Target, an HxlR-family transcriptional regulator from the PVC group: MTNQIAAAKSKCPLTDLVDIIGGRWKVLALWRLIDGCKRFTELRRAMPGVTQKMLTQQLRQLEEDGLVTRKIYPQVPPKVEYRLTKTGEELCTLLVTLADWATLHMPALEAGKVTKKRMTETQEVIV

Starting binder, a nanobody (VHH) of 118 residues: QVQLVESGGGLVQPGGSLRLSCAASGFYFSLWRMNWYRQVPGQGLEWVTSISTSGTTTYADSVKGRFTVSRDNPKSTVSLQMNSLKPEDTGVYYCMAEFSFLPDLQHWGQGTQVTVSS

Backbone model:
């Protein structure tokens, strides 16, 4: 109950959150789970450029942080699905709000290499 | 496991009203923009209306003033109130959910028939 508690309280909660969801793959993984459970291969297919090792690591960390959980079905071969936890859902709600804010106030973010949809020409996926 | 199920379609005389409903399941409904599209016989798919996650609505010019979209996040439903219906409103009406930040992430219902004839 000692030095670890003191070290933890030295961080701003927002800074801690940035550390937790930092990196491209964690936010994208959370967003790919927004419409329900996914198997590992479904997630990997929906995340171009991610390696199996990298996605495994990202999902493990998201699970450790309480944002994602696994369900393992006892069959042969075992079926494993990932889903958002309640905490993960709440975080996604905040991330959507933040992304809406960014879309409104930071047009330069819309210039990413992400696919420009013709819908309004100002609506883009922020990845 | 994602499902969108439309209901409330039917036959109605010109000038009449219908209320369509779309029941959603299998995803976190409140985080998704909801849309109504229609397919008029012999024509392509036409956007009708949208309602954002915050409840902001937009409408195609052809239905503005006559149609009202609304959503009920606790019940995971989106509704389309259609008033002053015209024969040209005849078509299959589809509910569609989209996540604005991943444009390939869309889910469509199977549609409900609306026929305005008289």
């Amino acid at each position: 109950m000692t030095n670890q508690i003191a070290a933890a309280k030295s961080k701003c909660p927002l800074t801690d959150l940035v550390d937790i969801i930092g990196g491209r793959w964690k936010v994208l993984a959370l967003w790919r789970l927004i419409d329900g459970c996914k198997r590992f291969t479904e997630l990997r297919r929906a995340m171009p450029g991610v390696t199996q090792k990298m996605l495994t690591q990202q999902l493990r960390q998201l699970e450790e942080d309480g944002l994602v959980t696994r369900k393992i079905y006892p069959q042969v071969p075992p079926k494993v699905e990932y889903r958002l936890t309640k905490t993960g859902e709440e975080l996604c709600t905040l991330l959507v709000t933040l992304a809406d804010w960014a879309t409104l106030h930071m047009p330069a973010l819309e210039a990413g290499k992400v696919t420009k949809k013709r819908m309004t020409e100002t609506q883009e996926v922020i990845v | 496991q994602v499902q969108l199920v439309e209901s409330g379609g039917g036959l109605v005389q010109p000038g009449g009203s219908l209320r369509l409903s779309c029941a959603a399941s299998g995803f976190y409904f409140s985080l998704w923009r909801m849309n109504w599209y229609r397919q008029v016989p012999g024509q392509g798919l036409e956007w009708v209306t949208s309602i954002s996650t915050s409840g902001t609505t937009t409408y195609a010019d052809s239905v503005k003033g006559r149609f009202t979209v609304s959503r009920d996040n606790p019940k995971s439903t989106v509704s389309l109130q259609m008033n002053s219906l015209k024969p040209e409103d005849t078509g299959v009406y589809y509910c569609m959910a989209e996540f604005s930040f991943l444009p390939d992430l869309q889910h469509w219902g199977q549609g409900t028939q609306v026929t305005v004839s008289s």

The site lay on the target's helices, where Trp31, Ile34, Val96 and Ala99 offered nonpolar surface beside charged Arg32, Asp100 and the loop residue Asp35. The nanobody, numbered sequentially, met it mainly through CDR1 (Phe27 to Trp32) and CDR3 (Phe99 to His107). All structures and effects described here were computed rather than measured. Each variant was made from and compared with the reference, the best design up to that point, and every substitution was in the binder.

Predicted binding under Leu102 to Tyr and Pro103 to Val was greatly impaired. In the reference, Leu102 rested against the target's Trp31 and Arg32, while Pro103 only grazed its Thr115. The variant could not be placed reliably, so the cause was unclear, though removing a proline can loosen a loop.

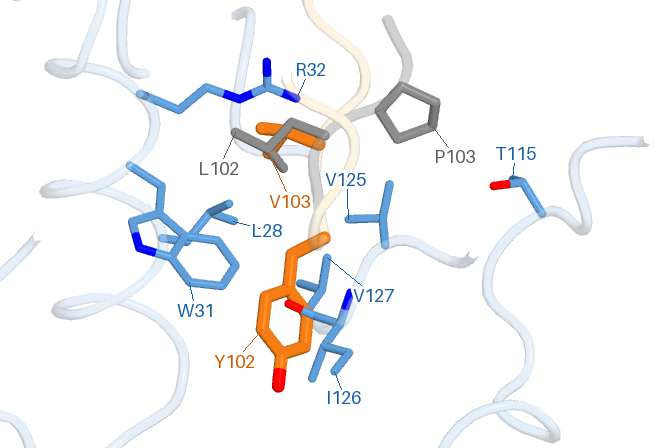
Leu102 to Tyr and Pro103 to Val, overlaid on the earlier pose, with old side chains gray, new ones orange and target residues, including Trp31, Arg32 and Thr115, blue. The close-ups each come from a single predicted structure, whose polar contacts are dashed; the description keeps to bonds found in a majority of the models.

The computed binding call for Thr53 to Ile and Leu102 to Ile was a large loss. Thr53, in CDR2, had hardly reached the target's Asp100. Isoleucine branches nearer the backbone than leucine and may have fitted poorly at 102, but no dependable pose emerged to test that.

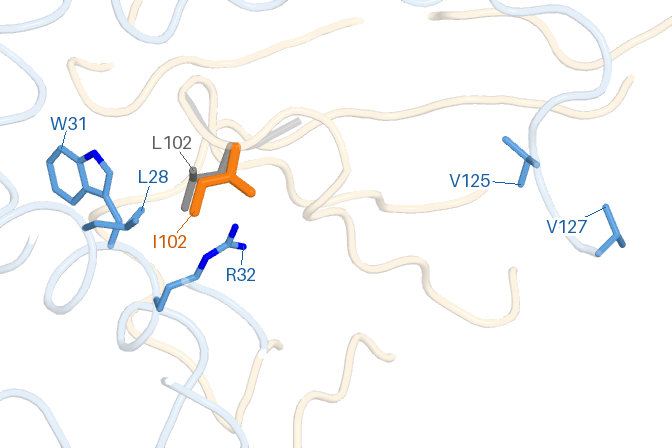
Leu102 to Ile near target Leu28, Trp31 and Arg32.

Phe99 to Leu with Phe101 to Ile was predicted to be strongly unfavorable for binding. The two CDR3 rings had together covered the target's Trp31, Ile34, Val96, Ala99 and Asp100. The variant's placement was uncertain, and smaller aliphatic side chains may have left too much of that patch bare.

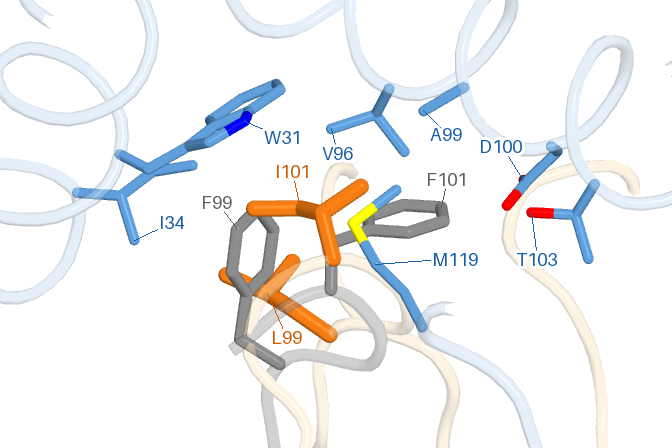
Phe99 to Leu and Phe101 to Ile near target Trp31, Ile34, Val96 and Ala99.

Modelled binding after Phe27 to Ile and Pro103 to Trp was worse than that of the reference. Phe27 had lain against the target's Asp35, and Pro103 at the edge of the interface. With no trustworthy pose, the loss could not be assigned to either substitution.

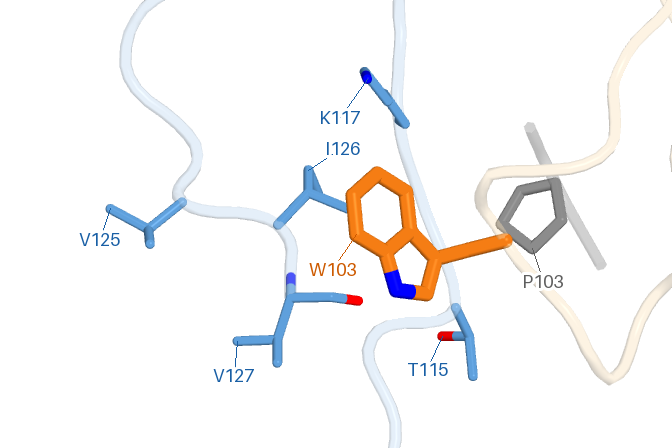
Pro103 to Trp near target Thr115, Lys117 and Val125.

The effect of Trp32 to Phe on predicted target engagement was a large improvement. This CDR1 tryptophan had touched the target's Ile34 and Asp35, whereas phenylalanine touched only Ile34. The binder shifted, its Tyr28 formed a backbone-to-backbone hydrogen bond with Ile34, and its Leu105 also reached that residue. The smaller ring probably let both loops settle around Ile34. This variant became the reference.

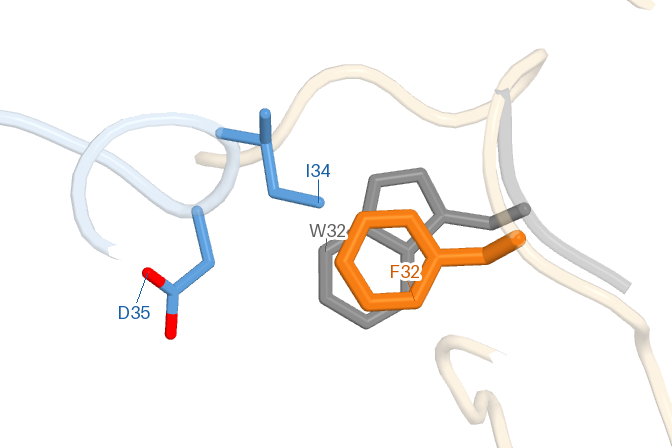
Trp32 to Phe beside target Ile34 and Asp35.

The variant with Phe101 to Met and Asp104 to Gln was expected to bind much less strongly. In a shifted pose, methionine met the target's Trp31 and Ala99 but lost the ring's contacts with Val96 and Asp100. Asp104 had formed a salt bridge with the target's Arg32, and neutral glutamine found no lasting partner. Either loss could have mattered.

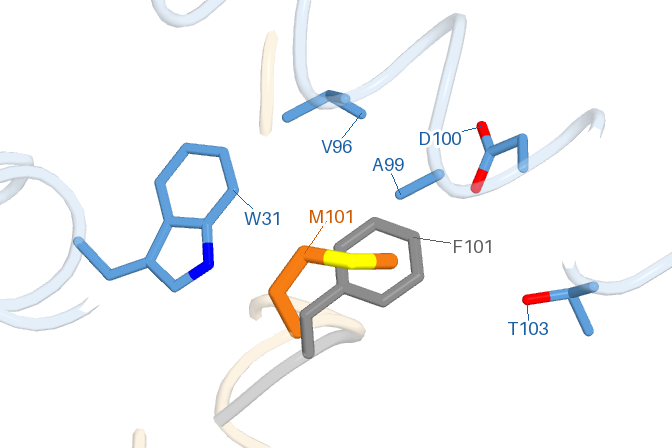
Phe101 to Met near target Trp31, Val96, Ala99 and Asp100.

Under Phe101 to Thr and Leu102 to Asn, predicted binding was severely impaired. Small polar side chains replaced two hydrophobic ones that had spanned the target from Val96 and Ala99 to Trp31 and Arg32. The lost nonpolar cover was a plausible cause, although the variant had no reliable pose.

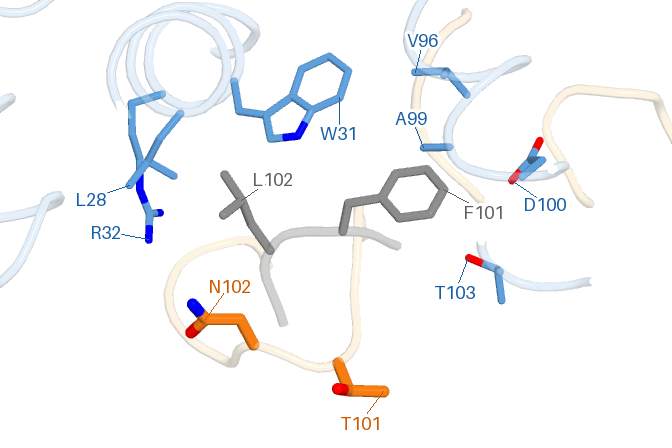
Phe101 to Thr and Leu102 to Asn, overlaid on the earlier pose, near target Trp31, Arg32, Val96 and Ala99.

For Phe27 to Leu and Phe101 to Tyr, the computed binding call was a gain. Leucine kept the contact with the target's Asp35. As the pose shifted, tyrosine left the target's Val96, lay against Trp31 and Ala99, and hydrogen-bonded to Asp100, Thr103 and the backbone of Ala99 and Asp100. A ring tipped with a hydroxyl seemed to suit this border between nonpolar and polar surface, though it was not tested alone. Both substitutions entered the reference.

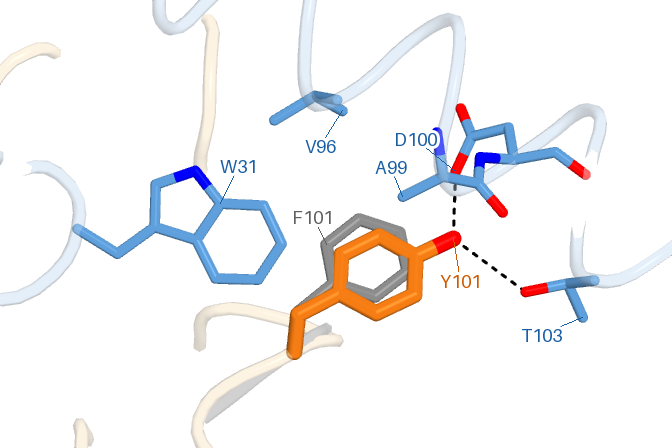
Phe101 to Tyr among target Trp31, Ala99, Asp100 and Thr103.

Tyr101 to Ala with Asp104 to Glu was computed to be very unfavorable for binding. Alanine reached only the target's Trp31 and made none of the tyrosine's hydrogen bonds, while glutamate kept the salt bridge to Arg32, which pointed to position 101 as the likelier cause. The binder moved, bringing its Leu31 to the target's Cys92 and its Ser100 into a hydrogen bond with the target's Asp100, but this did not compensate.

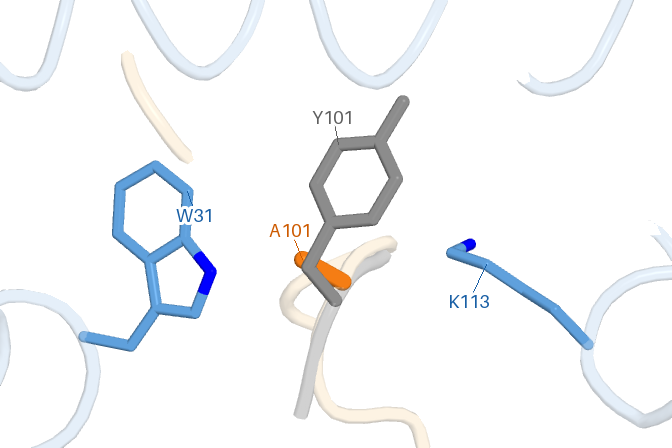
Tyr101 to Ala near target Trp31 and Lys113, with the old binder overlaid on the new pose.

After Tyr101 to Met and Leu105 to Tyr, modelled binding was far worse than that of the reference. Methionine kept the packing against the target's Trp31 and Ala99 without the hydrogen bonds. Tyr105 stayed on the target's Ile34 and Asp35 and added a hydrogen bond to Asp35. However, the pose moved and the salt bridge from the binder's Asp104 to Arg32 broke, so the losses apparently outweighed the new contacts.

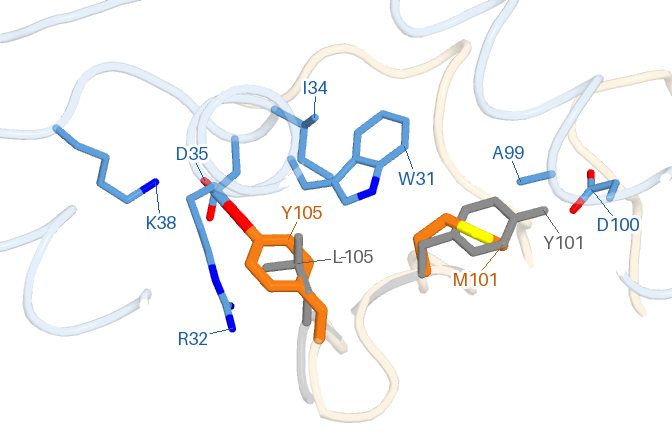
Tyr101 to Met and Leu105 to Tyr near target Trp31, Ile34, Asp35 and Ala99, with the old binder overlaid on the new pose.

With Leu102 to Phe, predicted target engagement was comparable to the reference. The ring kept leucine's contacts with the target's Trp31 and Arg32 and extended to its Leu28. The position evidently had room for a larger hydrophobic group but gained little from it, and leucine was retained.

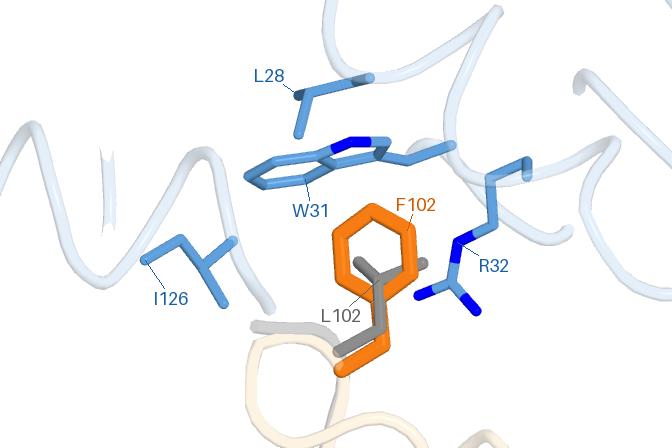
Leu102 to Phe beside target Leu28, Trp31 and Arg32.

The variant with Tyr28 to Leu and Leu31 to Ile was expected to bind more strongly. The binder's new Leu28 kept the backbone hydrogen bond to the target's Ile34 and the contact with Glu89, and added packing against Ile34. Ile31 touched the same target residues as before: Ile34, Thr93 and Val96. A closer aliphatic fit around Ile34 may have explained the gain, though the substitutions were not separated. Both were carried forward.

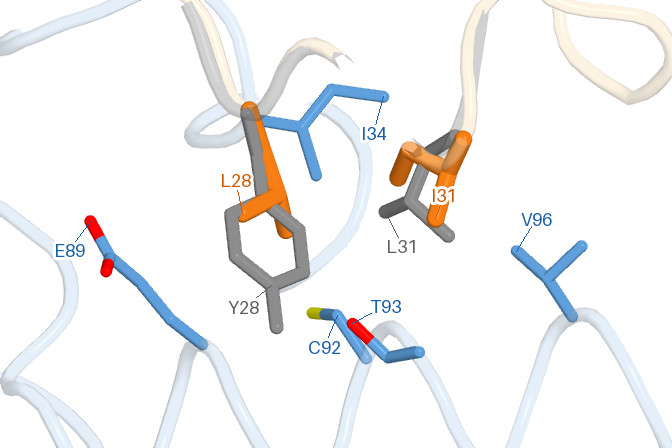
Tyr28 to Leu and Leu31 to Ile near target Ile34, Glu89, Thr93 and Val96, with the old binder overlaid on the new pose.

Predicted binding under Ser54 to Asp and Leu105 to Ile was preserved. Neither residue at CDR2 position 54 held a contact with the target. Isoleucine covered the target's Ile34 and Asp35 as leucine had, and the binder's Leu102 gained a contact with the target's Leu28. The reference stayed unchanged.

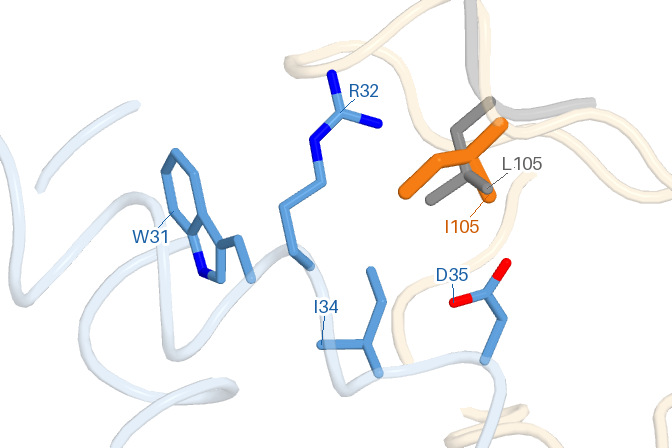
Leu105 to Ile near target Ile34 and Asp35.

The computed binding call for Phe99 to Leu and Asp104 to Arg was a heavy loss. It removed the ring lying on the target's Trp31, Ile34 and Val96, and put a positive charge where aspartate had paired with Arg32. Poorer packing and repulsion were both plausible, but the pose was too uncertain to tell.

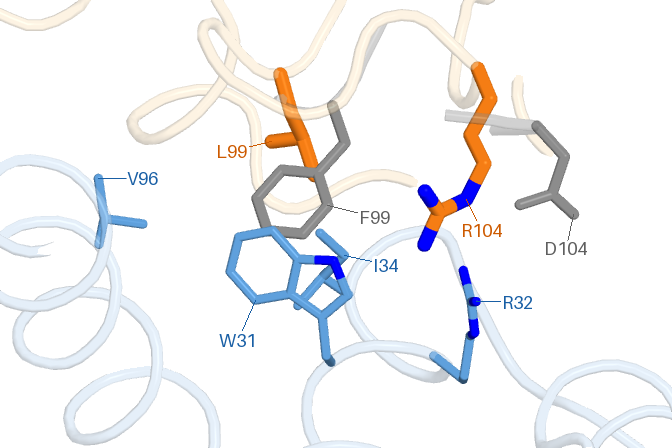
Phe99 to Leu and Asp104 to Arg near target Trp31, Arg32, Ile34 and Val96.

Phe32 to Trp with Tyr101 to Phe, a return to two starting residues, was predicted to be unfavorable for binding. Tryptophan regained the target's Asp35, but the binder's Leu28 lost its packing against Ile34. Phenylalanine lay on the target's Ala99 and Asp100 without the tyrosine's hydrogen bonds or its contact with Trp31. This agreed with the earlier gains without separating the two effects.

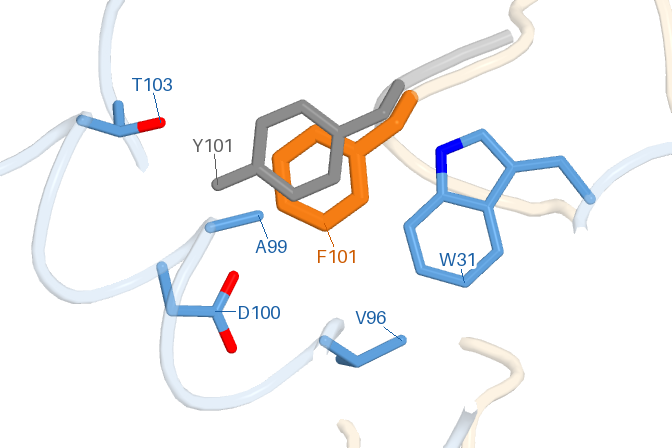
Tyr101 to Phe near target Trp31, Ala99, Asp100 and Thr103.

Modelled binding after Glu98 to Asn and Leu105 to Ile was on par with that of the reference. CDR3 position 98 had no persistent target contact before or after. Ile105 again matched leucine on the target's Ile34 and Asp35, and the binder's Leu102 again reached the target's Leu28. Neither substitution was kept.

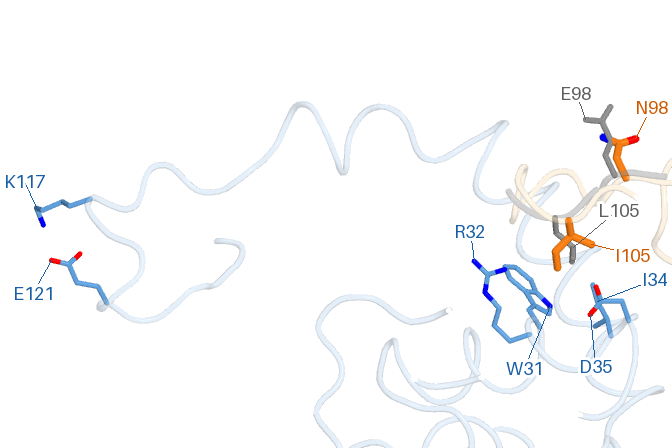
Glu98 to Asn and Leu105 to Ile, with target Trp31, Arg32, Ile34 and Asp35.

The best design carried Phe27 to Leu, Tyr28 to Leu, Leu31 to Ile, Trp32 to Phe and Phe101 to Tyr. It was predicted to bind far better than the starting nanobody, with a confidently modelled interface.

Final binder: QVQLVESGGGLVQPGGSLRLSCAASGLLFSIFRMNWYRQVPGQGLEWVTSISTSGTTTYADSVKGRFTVSRDNPKSTVSLQMNSLKPEDTGVYYCMAEFSYLPDLQHWGQGTQVTVSS

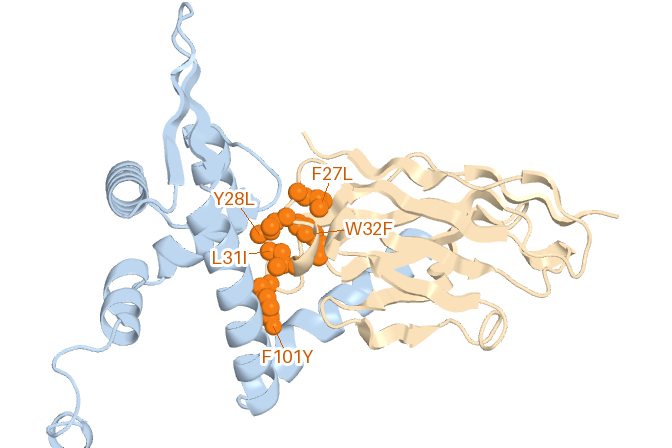
The final complex, with the target pale blue, the binder pale orange and side chains that differ from the start as orange spheres.

The predictions favored a binder that enclosed the target's Ile34 with moderately sized hydrophobic side chains: leucine at 28, isoleucine at 31, phenylalanine rather than tryptophan at 32, and leucine or isoleucine at 105. Along the target's Trp31 they favored Phe99, leucine or phenylalanine at 102, and tyrosine at 101, which also hydrogen-bonded to Asp100 and Thr103. The binder's Asp104 paired with the target's Arg32, and its His107 hydrogen-bonded to Asp35.

On the evidence of paired substitutions, the changes to avoid were losing the aromatic ring at binder position 99 or 101, placing polar side chains or isoleucine at 102, removing the negative charge at 104, and replacing Pro103.